# Nanobody variants against 8-oxo-dGTP diphosphatase

A leucine on a surface loop of 8-oxo-dGTP diphosphatase marks this site, with the nanobody's framework, CDR2 and CDR3 all meeting around it. Nearby lie an arginine, an aspartate and a stretch of strands that mixes serines with aliphatic side chains.

Target sequence: MPRIEVVAAVFVRGGEVLACKRAPGKPAAGKWEFPGGKIDDGETPELALVREIREELGVSVSVGDLVDRSVTSVGDAEIDLACYLVSSLDIPTTSTDHDELRWLPLDSLASLDWAAPDLPAVAVLSAPSLNSVSEQL

Starting nanobody: QVQLQESGGGLVQAGGSLRLSCAASGYSISGDPMGWYRQAPGKEREFVAAINNAGIPNYADSVKGRFTISRDNAKNTVYLQMNSLKPEDTAVYYCAAVVFDGYIADDYWGQGTQVTVSS

In silico complex, binder last:
Amino acid sequence: MPRIEVVAAVFVRGGEVLACKRAPGKPAAGKWEFPGGKIDDGETPELALVREIREELGVSVSVGDLVDRSVTSVGDAEIDLACYLVSSLDIPTTSTDHDELRWLPLDSLASLDWAAPDLPAVAVLSAPSLNSVSEQL
Amino acid sequence: QVQLQESGGGLVQAGGSLRLSCAASGYSISGDPMGWYRQAPGKEREFVAAINNAGIPNYADSVKGRFTISRDNAKNTVYLQMNSLKPEDTAVYYCAAVVFDGYIADDYWGQGTQVTVSS
Repeated sequence: MPRIEVVAAVFVRGGEVLACKRAPGKPAAGKWEFPGGKIDDGETPELALVREIREELGVSVSVGDLVDRSVTSVGDAEIDLACYLVSSLDIPTTSTDHDELRWLPLDSLASLDWAAPDLPAVAVLSAPSLNSVSEQL
Repeated sequence: QVQLQESGGGLVQAGGSLRLSCAASGYSISGDPMGWYRQAPGKEREFVAAINNAGIPNYADSVKGRFTISRDNAKNTVYLQMNSLKPEDTAVYYCAAVVFDGYIADDYWGQGTQVTVSS
């Protein structure tokens, strides 16, 4: 079973996180994910993420801490997804791969129909310690 | 406490140039995205240019090819070189930074510097 190494961006701004809805006509269309892509040969995960996000969303991100790295079985493959916090001053409004971009508070993330590989990162972001930060607002 | 201070604004004729500076204090800029927004009278604040922690810039379409953003981490300062200025570039220009605080990121804004481009 092939293992595919993928990086994804957890955009954070003002206590909100960006979720992206996969475009129609593709497998898992209508599922929500964090944007990203495969790591190319000779790239670090951070460089791959900067490249993929510029290609897909047209913004220049700064890469922060790892949120989660998990392996998920999807069909005949294993998806090794590493999700990193990112931020950018320019706000993504369109995507080449997604038909909807939505900013949500951490306590609302579970309301979306996430792709299976993204669920572990969603669980980390939804943890009670993060919800207690939002209570300070 | 993060503070951002803009300088370099002023009055310039169309076709002219200005260089804006944004000095940060109370924090090191090396890890975070920084850049510029602007607001013309009666309009919403709009994105102008940003530069990430690796020095990779991004620009609004309206300024591409005319404006250049750069950073000098040793001086804790971000610059905006504005060339071929047009009357439509007249606005208050705000320096901004997005700073991580755990799983959230906070926006910090300068007080703004006026740029006026006369025809």

All structures and binding outcomes here are computed, not measured. Numbering is sequential along each chain and follows no antibody scheme.

At the start, that leucine, target Leu89, touches binder Tyr37, Ala50, Ala96 and Val98. CDR2 hydrogen-bonds along target Gly58 to Ser62. CDR3 covers a hydrophobic patch around target Leu85 and forms a salt bridge to target Arg13.

## Mutant 1: I56L

The predicted annotation for I56L is affinity-neutral. In CDR2, Ile56 only grazes target Val50, Arg54 and Ser60, whereas leucine rests against Arg54. Moving the branch of an equally large side chain seems to matter little, and the starting design remains the running best.

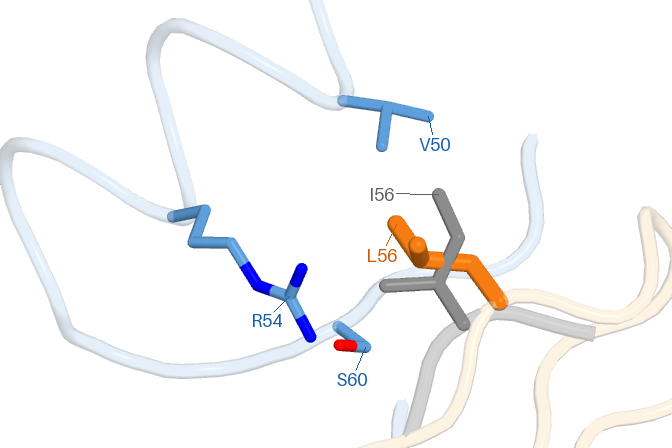
I56L beside target Val50, Arg54 and Ser60, with the old side chain gray, the new one orange and target residues blue. Here and below, any dashes link polar atoms that lie close in one sampled model; the text counts only contacts that most of the models share.

## Mutant 2: D101R

The D101R variant, built from the running best, is predicted to be the stronger binder. Neither aspartate nor arginine at this CDR3 position keeps a lasting contact with the target, and binder Asn58 stops packing against target Asp90. The contacts do not explain why reversing the charge helps. D101R is carried forward.

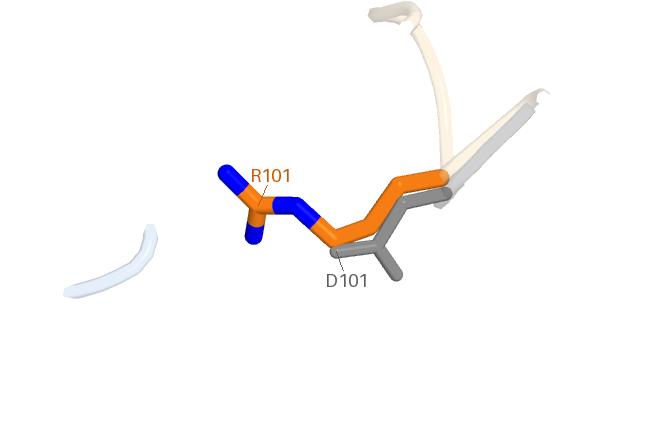
D101R, with no target residue near enough to draw.

## Mutant 3: G31L, A96W, V98E

In models of the complex, the G31L, A96W, V98E variant binds far less favorably than the running best. It has no reliable placement, so only the old contacts can be read. In CDR1, Gly31 brushes target Ser62. In CDR3, Ala96 brushes target Leu89, and Val98 lies against target Arg13 and Leu89. A bulky ring or a carboxylate may fit poorly beside that leucine, but no single change can be blamed. None is kept.

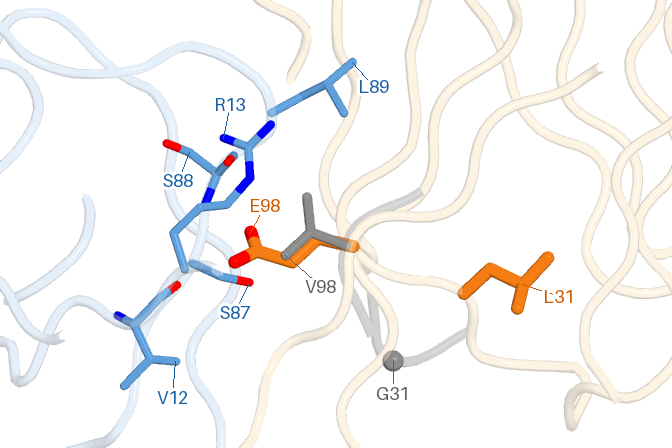
V98E and G31L laid onto the earlier pose, with target Val12, Arg13 and Ser87 to Leu89.

## Mutant 4: N58Y, G102T, D107N

There is reason to expect that N58Y, G102T and D107N together make binding much weaker. Beforehand, binder Asn58 hydrogen-bonds to target Asp90, binder Gly102 skims target Leu85, and binder Asp107 pairs with target Arg13. The mutant settles into no trustworthy pose and is dropped. Neutral asparagine cannot preserve the salt bridge, which is one plausible cause.

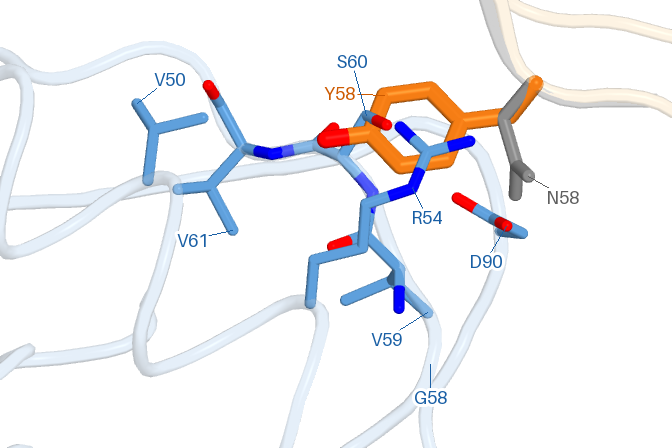
N58Y laid onto the earlier pose, near target Arg54, Gly58, Ser60 and Asp90.

## Mutant 5: P57D, A96F, G102M

The computed annotation for P57D, A96F and G102M is strongly affinity-reducing. The replaced binder residues make only light contact: Pro57 with target Arg54 and Ser60, Ala96 with target Leu89, and Gly102 with target Leu85. No dependable complex emerges. Proline and glycine may shape their loops, and phenylalanine may lack room, but these effects are not separated. The running best stands.

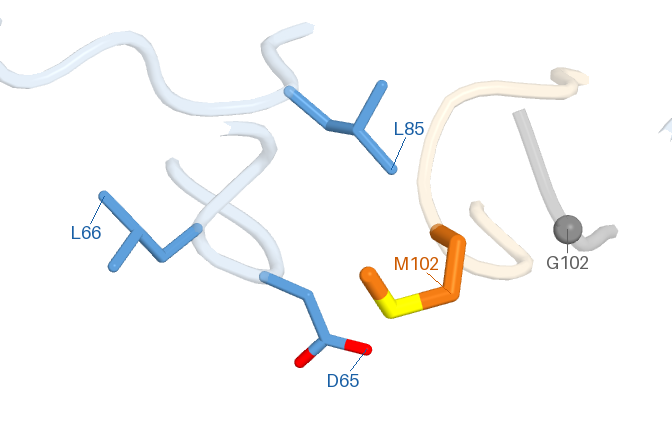
G102M laid onto the earlier pose, with target Asp65, Leu66 and Leu85.

## Mutant 6: A54D

Built from the running best, the A54D variant is predicted to be the weaker binder. In CDR2, Ala54 has no persistent partner, while aspartate just reaches Leu47 and Val50 on a target helix. A charge beside nonpolar side chains may lose water without gaining a partner. The mutant is set aside.

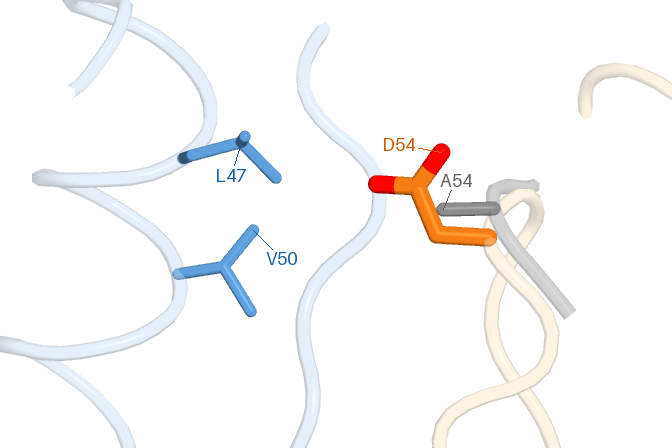
A54D near target Leu47 and Val50.

## Mutant 7: N58Y

In the modelled complex, the N58Y variant binds less favorably than the running best. This CDR2 position trades its hydrogen bond to target Asp90 for one to the backbone of target Gly58, and the ring lies on target Ser60 and Asp90. Binder Pro33 also gains contact with target Leu89. The added contacts do not account for the loss, though the ring may be too bulky here. Asn58 stays.

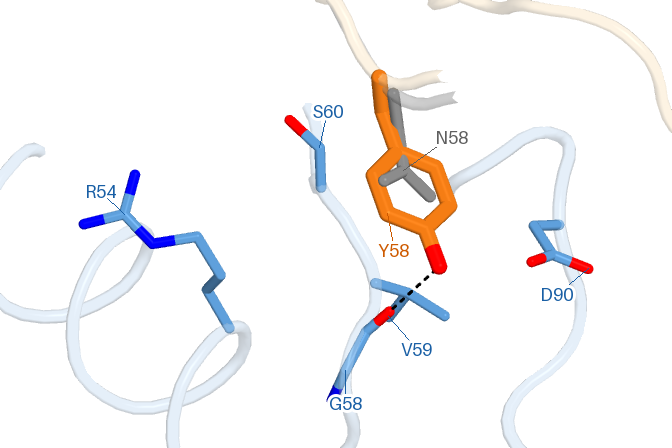
N58Y among target Arg54, Gly58, Val59, Ser60 and Asp90.

## Mutant 8: A96Y, A105E

A96Y with A105E can be expected to make binding much weaker. In the running best, Ala96 sits at the edge of target Leu89, while Ala105 touches target Val12 and shares a backbone hydrogen bond with target Gly14. The mutant cannot be placed with confidence and is discarded. Again a large aromatic at binder position 96 accompanies a steep loss, which suggests crowding, though the new charge beside Val12 could also be responsible.

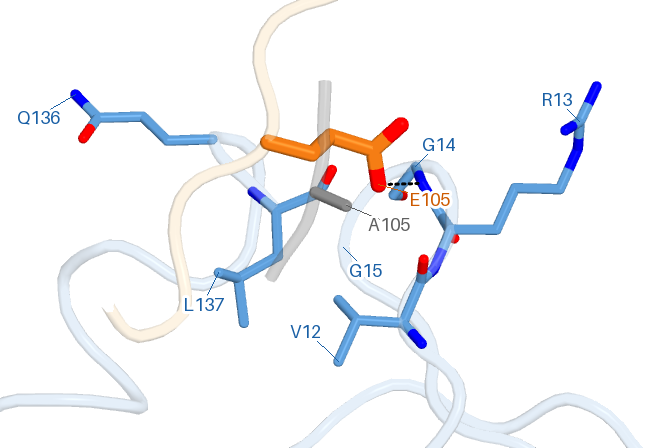
A105E with target Val12 to Gly15, Gln136 and Leu137.

## Mutant 9: D107Y

The predicted annotation for D107Y is strongly affinity-reducing. In CDR3, Asp107 leans on target Arg13 and forms a salt bridge with it. With tyrosine, the binding geometry becomes uncertain. This change stands alone, so the position clearly matters, probably through the charge pair, although bulk may contribute. Asp107 stays.

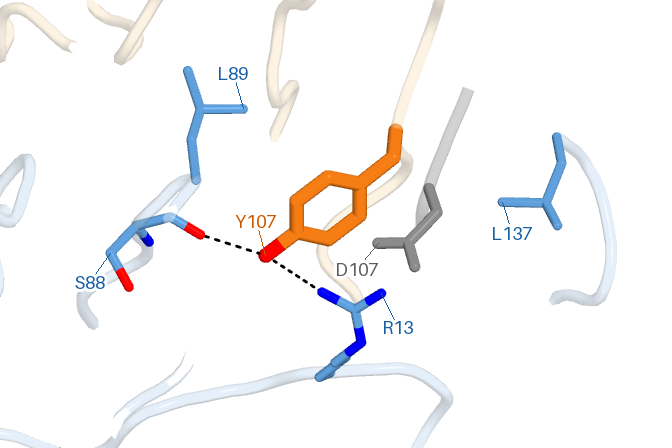
D107Y with target Arg13, Ser88, Leu89 and Leu137.

## Mutant 10: A54D, F100L

The A54D, F100L variant is built from the running best and is predicted to be by far the stronger binder. Binder position 54 has no stable contact before or after. In CDR3, Phe100 spans target Val12, Gly64 and Leu85 to Ser87, whereas leucine holds only Leu85.

Elsewhere, binder Asn53 gains a hydrogen bond to target Ser62, and binder Ile104 reaches target Val133. Binder Asn58 exchanges its bond to target Asp90 for contact with target Val59. Binder Val98 and Tyr103 let go of target Arg13 and Val124, respectively.

Since A54D alone is unfavorable on the same background, F100L is the likely source of the gain. The smaller side chain may let the neighboring loops seat better. Both changes are carried forward.

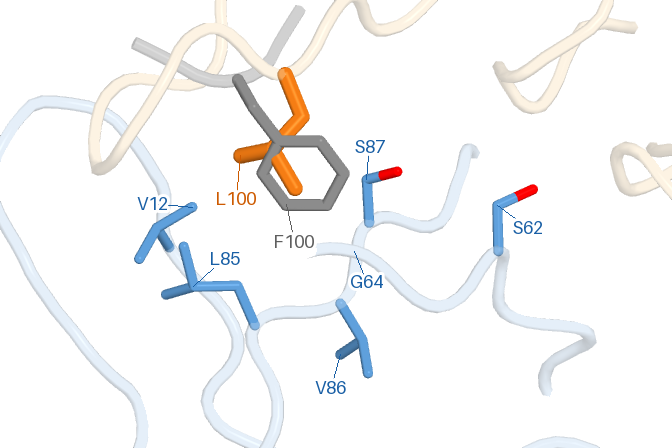
F100L with target Val12, Ser62, Gly64 and Leu85 to Ser87.

## Mutant 11: N52Q

In the computed complex, the N52Q variant binds far less favorably than the running best. In CDR2, Asn52 nestles against target Ser60 and Val61 and hydrogen-bonds to the Val61 backbone. Glutamine yields no convincing pose. It offers the same amide, so its extra methylene probably overshoots a closely spaced backbone partner. Asn52 stays.

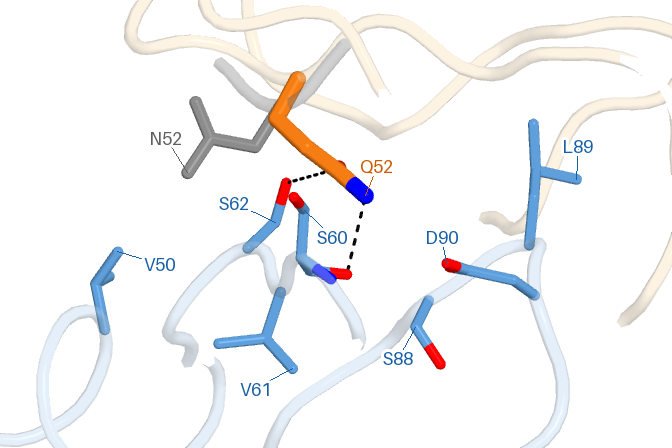
N52Q with target Val50, Ser60 to Ser62 and Ser88 to Asp90.

## Mutant 12: N58D, Y103H, I104L

There is reason to expect that N58D, Y103H and I104L make binding much weaker. In the running best, Asn58 touches target Val59 and bonds to the backbone of target Ser60. Binder Tyr103 covers target Val67, Leu85, Leu125 and Leu130, and binder Ile104 meets target Val133 and Leu137. The mutant's placement is unresolved. A smaller, more polar histidine may suit the hydrophobic patch poorly, or aspartate may be repelled by target Asp90. None of the changes is kept.

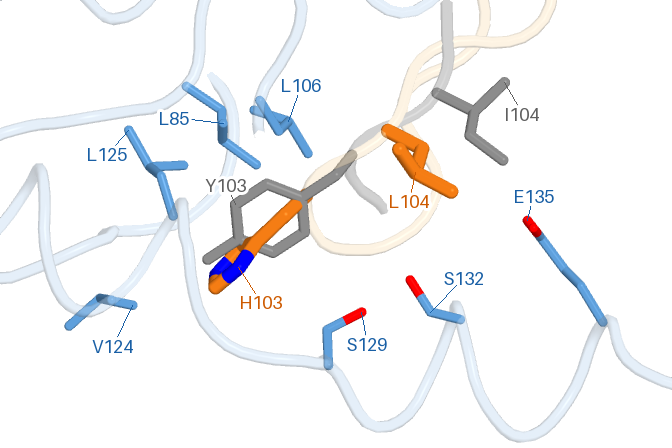
Y103H and I104L with target residues including Leu85, Val124, Leu125 and Glu135.

## Mutant 13: G31N, I104E, D106L

The computed annotation for G31N, I104E and D106L is affinity-enhancing. Binder Asn31 grazes target Ser62, as glycine does. Binder position 104 leaves target Val133 and Leu137, and its glutamate only skims target Val12 and Gly15. Binder position 106 has no regular partner either way.

Meanwhile, framework Phe47 gains contact with target Leu89, and binder Val98 with target Ser87. The benefit may therefore be indirect, and it cannot be assigned to one change. All three are carried forward.

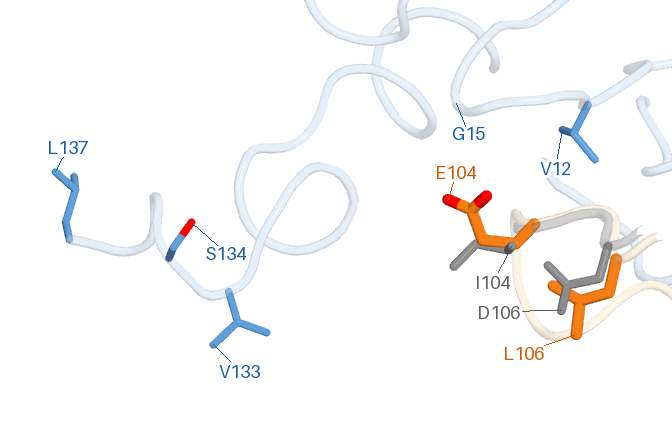
I104E and D106L with target Val12, Gly15, Val133, Ser134 and Leu137.

## Mutant 14: L100S, A105F, D107E

Made from the running best, the L100S, A105F, D107E variant is predicted to be the weaker binder. Binder Leu100 by now rests on target Leu85 to Ser87, and serine gives up those contacts. Binder Phe105 keeps target Val12 and adds Val86 and Ser87, while binder Glu107 preserves the salt bridge to target Arg13. The contacts just gained by binder Phe47 and Val98 disappear. Lost hydrophobic packing at position 100 is a plausible but unisolated cause. The mutant is dropped.

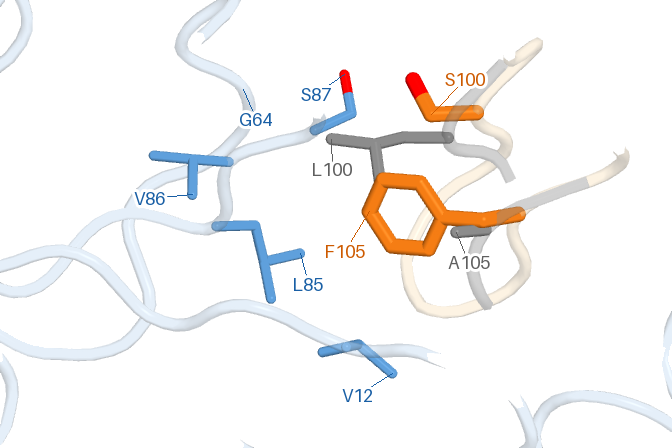
A105F and L100S with target Val12, Gly64 and Leu85 to Ser87.

## Mutant 15: N31Q, I56L, A105L

In models of the complex, the N31Q, I56L, A105L variant binds about as favorably as the running best. Binder Gln31 still only brushes target Ser62. Binder Leu56 keeps its contact with target Arg54 and its backbone hydrogen bond to target Ser60, and now also lies against that serine. Binder Leu105 extends from target Val12 to Ser87. These additions may be offset as binder Phe47 loses target Leu89 and binder Val98 loses target Ser87. The running best is unchanged.

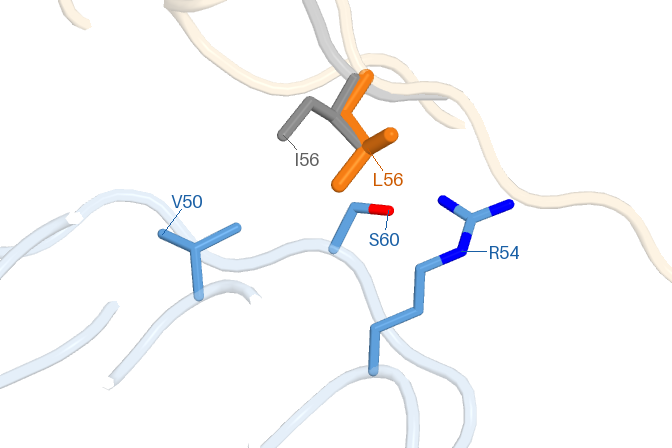
I56L with target Val50, Arg54 and Ser60.

## The resulting design

The overall best is mutant 13, which carries G31N, A54D, F100L, D101R, I104E and D106L. It is predicted to bind far better than the start, with a confidently modelled interface.

Final sequence: QVQLQESGGGLVQAGGSLRLSCAASGYSISNDPMGWYRQAPGKEREFVAAINNDGIPNYADSVKGRFTISRDNAKNTVYLQMNSLKPEDTAVYYCAAVVLRGYEALDYWGQGTQVTVSS

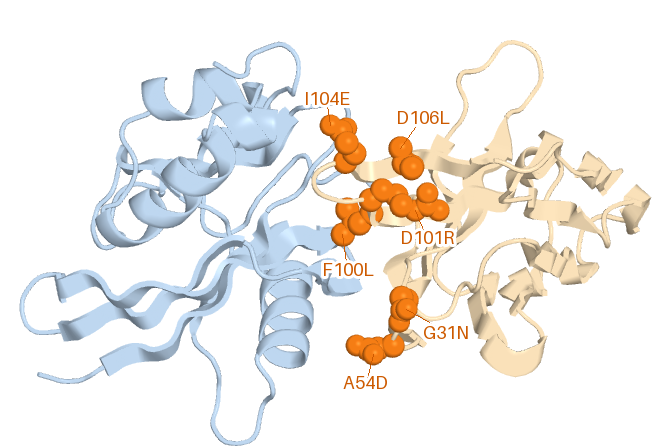
The whole final complex, with the target pale blue, the binder pale orange and side chains that differ from the start as orange spheres.

## What this target wants from a binder

The predictions favor a nonpolar surround for target Leu89, supplied by binder Tyr37, Phe47, Ala50 and Val98. Along target Gly58 to Ser62, they favor short hydrogen-bonding amides at binder positions 52 and 58, supported by Asn53 and the backbone of Ile56 and Pro57. On the patch around target Leu85, leucine appears preferable to phenylalanine at binder position 100, with Tyr103 covering the neighboring aliphatic residues. Target Arg13 appears to call for a carboxylate at binder position 107, where aspartate is the best supported.

The models argue directly against lengthening binder Asn52 or placing tyrosine at binder positions 58 or 107. Aromatics at 96, a charge at 98, serine at 100 and histidine at 103 are also suspect, though each appears only in combination. Binder position 56 accepts either isoleucine or leucine. More contact is no guarantee of better predicted binding, and changes at the margin of the interface, such as D101R, can still help.